Side-chain swaps in a nanobody modelled against a Verrucomicrobiota carrier domain

The target is a carrier domain-containing protein from Verrucomicrobiota, and the sequence used may represent just one of its domains.

Target sequence: MTTPTKGKTETVRRLILATLPEATGDNPPIFGAGAPLDSLGLVNFLADLEYRLTEELGREIVLASDRAMSQGRSPFRDVASLTDYIVELLAE

The binder is a nanobody (VHH), with this starting sequence: QVQLVESGGGLVQPRGSLRLSCAASGFTVSGAIMSWYRQAPGKEREMVSTITGSGGVTNYSDSVKGRFTISRDNAKNTVYLHMNSLKPEDTAVYYCNALLEDEIPWGQGTQVTVSS

A model of the two together, with the target as the first chain:
Amino acid sequence: MTTPTKGKTETVRRLILATLPEATGDNPPIFGAGAPLDSLGLVNFLADLEYRLTEELGREIVLASDRAMSQGRSPFRDVASLTDYIVELLAE
Amino acid sequence: QVQLVESGGGLVQPRGSLRLSCAASGFTVSGAIMSWYRQAPGKEREMVSTITGSGGVTNYSDSVKGRFTISRDNAKNTVYLHMNSLKPEDTAVYYCNALLEDEIPWGQGTQVTVSS
Repeated sequence: MTTPTKGKTETVRRLILATLPEATGDNPPIFGAGAPLDSLGLVNFLADLEYRLTEELGREIVLASDRAMSQGRSPFRDVASLTDYIVELLAE
Repeated sequence: QVQLVESGGGLVQPRGSLRLSCAASGFTVSGAIMSWYRQAPGKEREMVSTITGSGGVTNYSDSVKGRFTISRDNAKNTVYLHMNSLKPEDTAVYYCNALLEDEIPWGQGTQVTVSS
């Protein structure tokens, strides 16, 4: 058995992609130039994803938090960044 | 370079009003999610209000709903926080930030003090 986050990484990535069906490729963008979501789209996406994560993982997950906003670099740029951020949240 | 500068803080009486400004440079506020946060001494920084770039959708924390209003002036590239019915509990440093594609810049903050 590998690290405890390995199964969570795959689960989180899958939930993100399920919430962003227009995403294609190995590391799809989410928000920003050339990305599918504008600012309102991002807000709606995060609300949907929070719901999915809460239902799947059995704990309340808040994505647009002070912690996210304190990262310096945006965790919402692409699927890989958001996956890594959520896995970090789950490990606490 | 991306910069946010808050202004308009000060000392105000209870039940008074104050308008904070957040002037942005290096990006367009209509393309970002703009937010106000505050941090009182000894407390964690908390969200006060947000406004989306597209659609102008606003949100408020429960503690300020009905008393504070966030607004945006695209021509001045500035976001405002209109604070009414101020309470001593609103005493804090108020910060604005922007959620951009790659980064989340913050201003230096502006002090609001509501005297008892």

The target site combines helical stretches, around Ser39 to Val43 and Asp66 to Ser70, with loops at Phe31 to Ala33 and Gly72 to Arg77. Residues are numbered sequentially along each chain, not by an antibody scheme. Every structure and every verdict on binding here comes from prediction rather than measurement. Each variant is built on, and compared with, the best design so far, called the incumbent.

The first variant, p.Ile104Leu in CDR3, is predicted to be very harmful. Binder Ile104 rests against target Met69 and Ser74 and shares a backbone hydrogen bond with Gly72. With leucine, no reliable complex emerges. The swap only moves a branch, and the contacts do not explain so large an effect in this background.

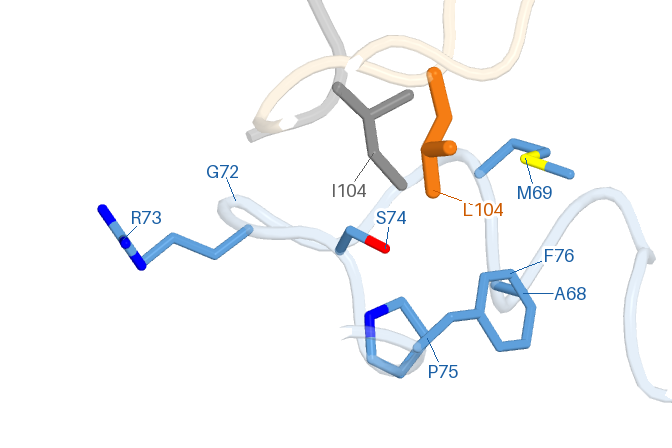
The swap p.Ile104Leu near target Met69, Gly72 and Ser74, with the old side chain gray, the new one orange and target residues blue. Only one of the repeated predictions is pictured each time, with dashes for its possible hydrogen bonds; the text counts only contacts that most of the models share.

The CDR3 swap p.Asn97Gly underperforms badly in silico. Binder Asn97 only grazes target Met69, yet the glycine variant cannot be placed with confidence. Added flexibility at the base of the loop may be responsible.

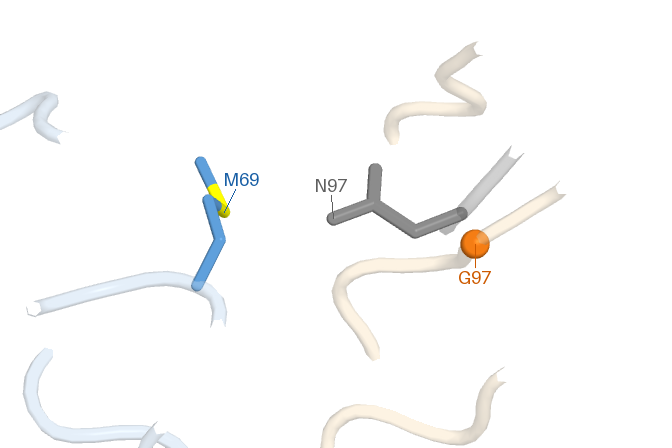
The swap p.Asn97Gly beside target Met69.

Next, p.Ile104Val is computed to be strongly unfavorable, and no dependable binding mode is found. Valine is a carbon shorter than isoleucine and may fill the space against target Met69 and Ser74 less well.

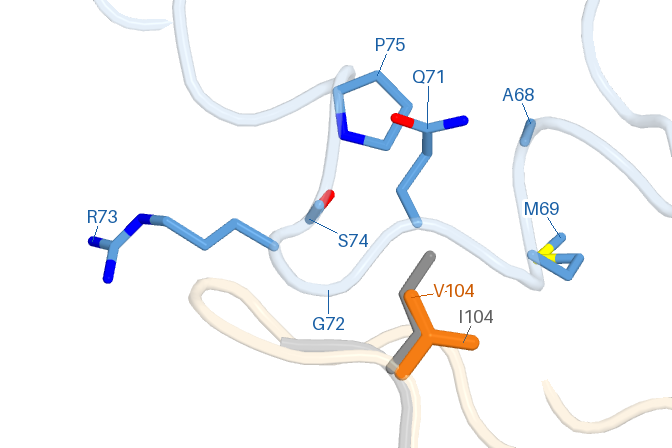
The swap p.Ile104Val among target Met69, Gly72 and Ser74.

In CDR2, p.Ser54Asn is predicted to be harmless but no improvement. Like serine, asparagine hydrogen-bonds to target Asp38, Ser39 and the Leu40 backbone, and it also reaches the Ser39 backbone. Either small polar residue seems adequate. The starting design remains the incumbent.

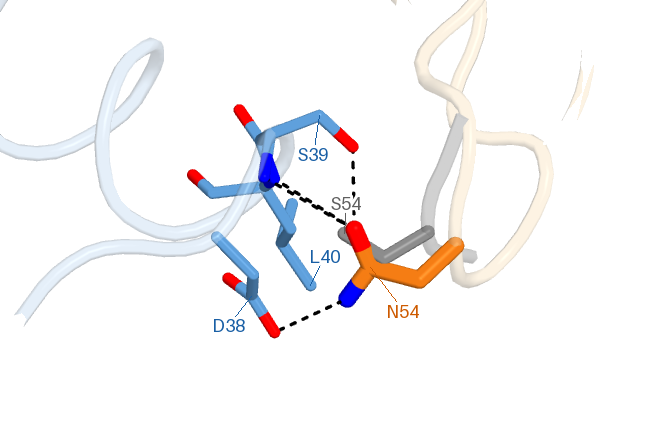
The swap p.Ser54Asn with target Asp38, Ser39 and Leu40.

A variant pairing p.Gly31Lys in CDR1 with p.Leu99Val in CDR3 outperforms the start in silico and becomes the incumbent. Binder Lys31, like the glycine, merely brushes target Phe31. Val99 keeps leucine's contact with target Phe76 and adds Met69, while binder Ile33 gains target Leu42. Improved nonpolar packing is a plausible cause, but neither swap can be credited alone.

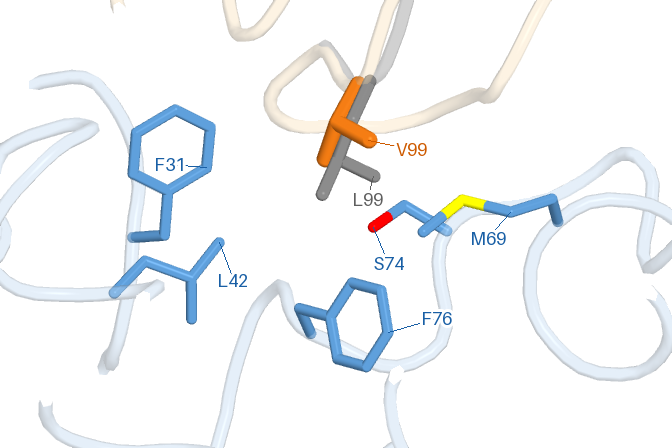
The swap p.Leu99Val near target Met69 and Phe76.

Combining p.Val99Leu with p.Ile104Phe is predicted to be very harmful. The incumbent's side chains at both positions lean on target Met69, and the variant yields no trustworthy complex. Enlarging both may crowd that methionine, although their effects cannot be separated.

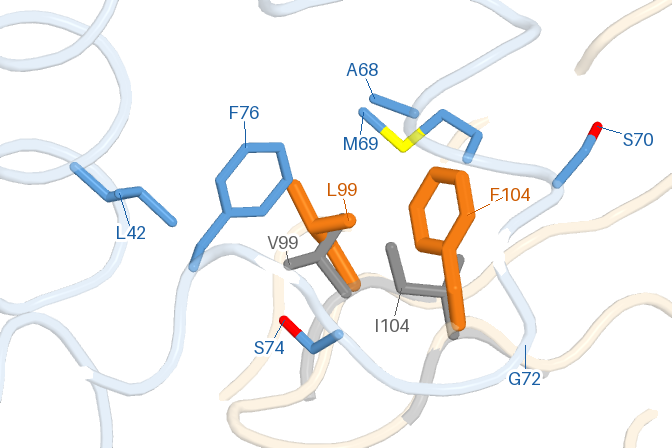
The swaps p.Val99Leu and p.Ile104Phe, laid onto the incumbent's pose near target Met69, Ser74 and Phe76.

The CDR3 swap p.Glu101Trp is computed to be unfavorable. The incumbent's glutamate forms a salt bridge with target Arg77 and a hydrogen bond to the target Ala33 backbone. Tryptophan still lies against target Gly32 and Arg77 but makes neither polar link. Binder Val99 also loses target Phe76, and binder Ile104 its bond to target Gly72. A new salt bridge from binder Asp102 to target Arg73 apparently cannot compensate.

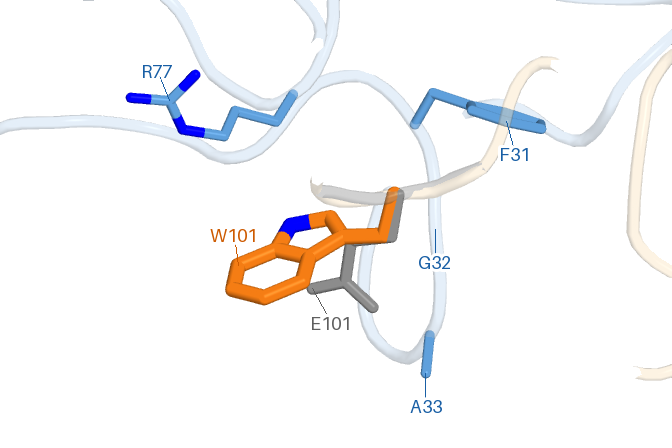
The swap p.Glu101Trp beside target Gly32, Ala33 and Arg77.

With p.Thr52Gln in CDR2, the design falls far behind the incumbent in silico. Threonine nestles against target Ser39 and Leu40, whereas glutamine leaves the complex unresolved. A long polar side chain probably fits poorly so close to this helix.

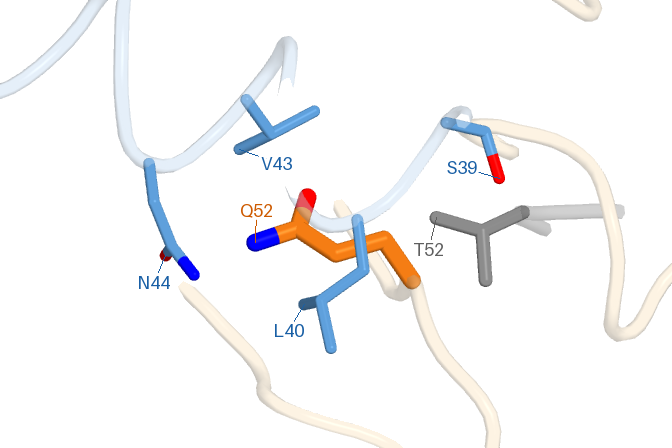
The swap p.Thr52Gln near target Ser39, Leu40 and Val43.

The variant p.Glu101Gly underperforms in silico. Glycine only skims the target loops, giving up the bonds to target Arg77 and Ala33. Binder Val99 picks up target Phe31, but binder Ile104 again loses its bond to target Gly72. Since both bulk and its removal cost something, the carboxylate itself seems to matter.

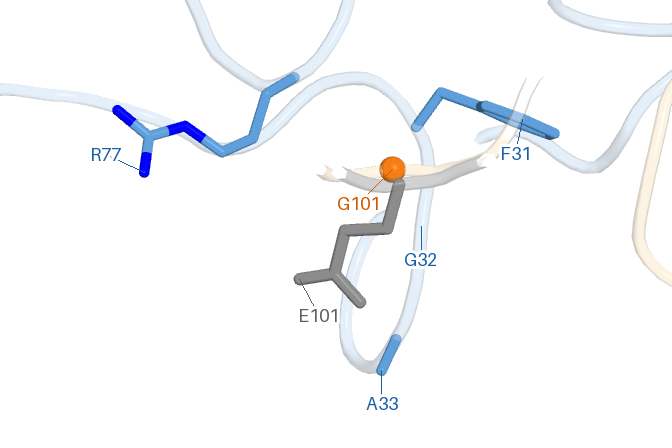
The swap p.Glu101Gly with target Phe31, Gly32, Ala33 and Arg77.

The swap p.Thr52Val is predicted to be helpful and is carried forward. Valine keeps the contacts with target Ser39 and Leu40 and adds Val43. It preserves threonine's branched shape while exchanging a hydroxyl for a methyl, which likely suits the nonpolar leucine and valine opposite.

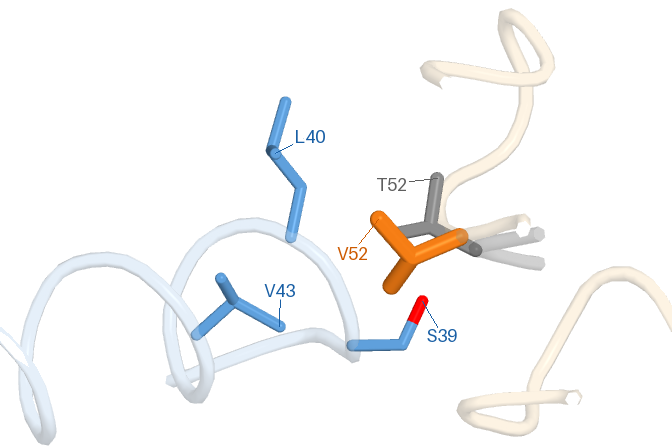
The swap p.Thr52Val against target Ser39, Leu40 and Val43.

In CDR1, p.Ile33Val is computed to be favorable and joins the incumbent. Binder Val33 retains target Ser39 and Val43 but gives up Leu42, while the backbone of binder Ala32 gains a hydrogen bond to target Ser39. The shorter side chain may let the loop settle closer to the helix.

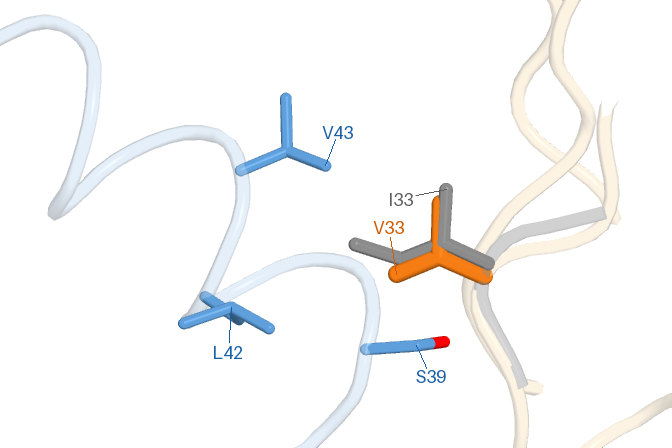
The swap p.Ile33Val near target Ser39, Leu42 and Val43.

Together, p.Val33Thr and p.Gly53Arg underperform severely in silico, leaving no credible pose. In the incumbent, binder Val33 touches target Ser39 and Val43, and the backbone of binder Gly53 bonds to target Ser39. A hydroxyl facing nonpolar surface, a bulky arginine at a close approach, or both could be to blame.

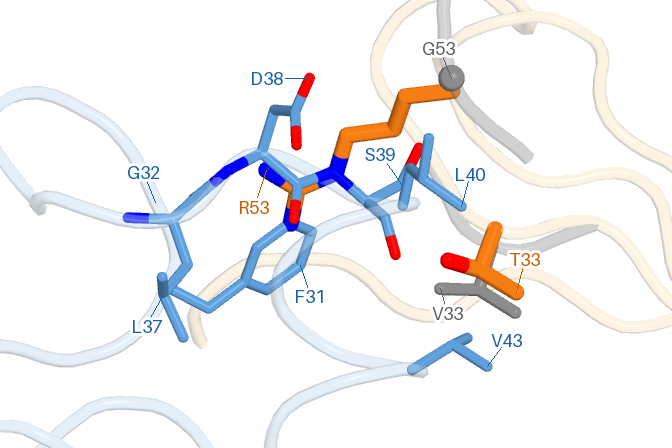
The swaps p.Val33Thr and p.Gly53Arg, laid onto the incumbent's pose around target Ser39 and Val43.

The swap p.Val52Pro is predicted to be very harmful. Proline still meets target Ser39 and Leu40, but the wider interface shifts. Binder Ala32 and Leu100 lose their backbone bonds to target Ser39 and Ser74, respectively, and binder Glu101 stops packing against target Arg77. Binder Tyr37 gains target Ser65, Asp66 and Met69. Proline's constrained backbone may distort CDR2 and tilt the nanobody.

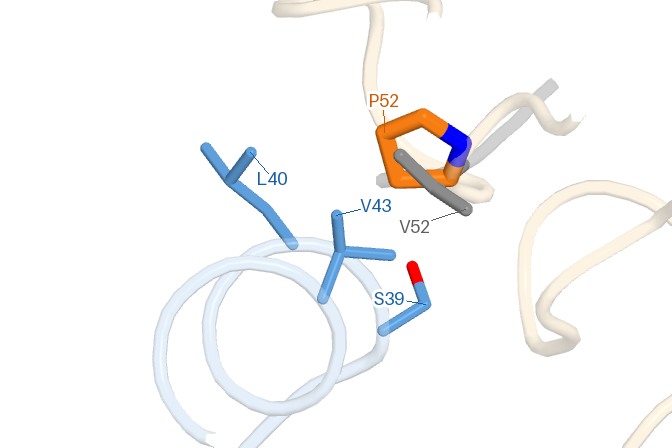
The swap p.Val52Pro beside target Ser39, Leu40 and Val43.

The pair p.Ser30Thr and p.Val52Lys is computed to be strongly unfavorable, with no convincing complex. Binder Ser30 hardly reaches target Ser39, whereas binder Val52 sits against target Ser39 and Leu40. The long, charged lysine is the likelier cause, given the glutamine result, but it is not tested alone.

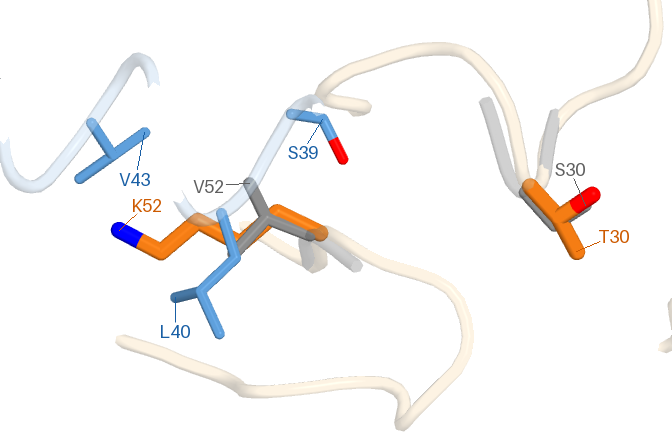
The swaps p.Ser30Thr and p.Val52Lys, laid onto the incumbent's pose near target Ser39, Leu40 and Val43.

Made on the present incumbent, p.Ile104Leu is predicted to be about neutral and is not adopted. Leucine keeps target Met69 and Ser74 and adds Gln71 and Arg73, but lacks the Gly72 bond. Binder Tyr37 gains target Asp66 and Met69, and binder Val99 gains target Phe31, while binder Arg45 and Leu100 lose their bonds to target Ser70 and Ser74, respectively. The same swap was very costly at the start, so the intervening changes may have made the interface more tolerant.

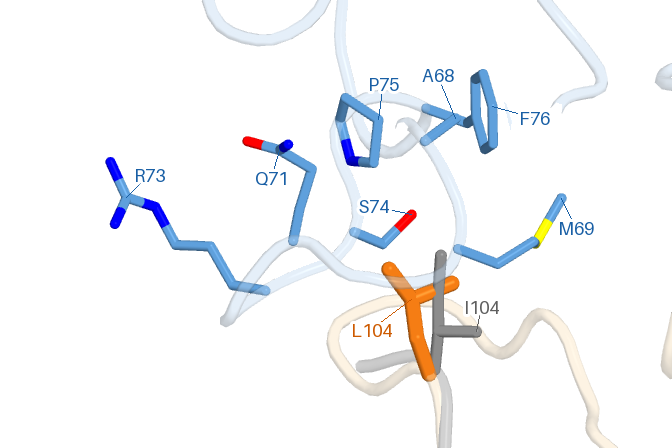
The swap p.Ile104Leu among target Met69, Gln71, Arg73 and Ser74.

A variant with p.Val52Ser and p.Ile104Tyr underperforms by a wide margin in silico and gives no reliable pose. Serine offers less nonpolar surface to target Leu40, and tyrosine may be too large for the space beside target Met69 and Ser74. Either could account for the result.

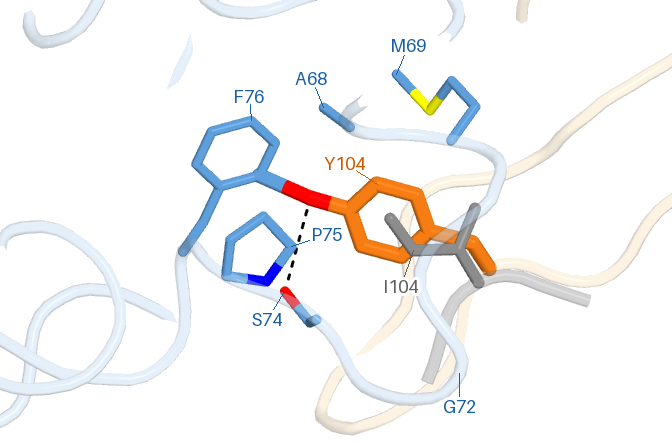
The swap p.Ile104Tyr near target Met69, Gly72 and Ser74.

The best design overall carries p.Gly31Lys, p.Ile33Val, p.Thr52Val and p.Leu99Val. It far outperforms the start in silico, and its interface is predicted with confidence.

Final sequence: QVQLVESGGGLVQPRGSLRLSCAASGFTVSKAVMSWYRQAPGKEREMVSTIVGSGGVTNYSDSVKGRFTISRDNAKNTVYLHMNSLKPEDTAVYYCNAVLEDEIPWGQGTQVTVSS

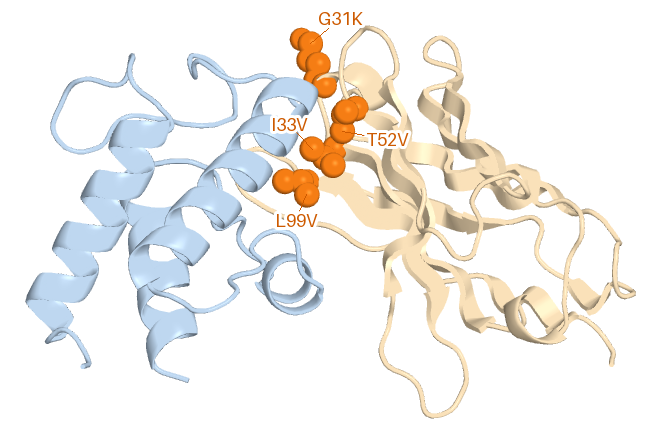
The final complex, with the target pale blue, the binder pale orange and side chains that differ from the start as orange spheres.

Against the target helix bearing Ser39, Leu40 and Val43, the predictions favor compact, branched, nonpolar side chains: valine at binder positions 33 and 52, supported by Val57. The backbones of binder Ala32 and Gly53 bond to target Ser39, and binder position 54 accepts serine or asparagine.

Around target Met69 and Phe76, the favored design uses binder Val99, Ile104 and Trp106, with CDR3 backbone bonds to target Gly72 and Ser74. Leucine at 104 is tolerated only in the improved background. Charges are matched nearby, with binder Glu101 and Asp102 facing target Arg77, and framework Arg45 facing target Asp66.

The predictions argue against glutamine or proline at binder position 52, glycine at 97, valine at 104 and loss of the acid at 101. Aromatics at 104, lysine or serine at 52, threonine at 33 and arginine at 53 are also suspect, although each appears only in a paired swap.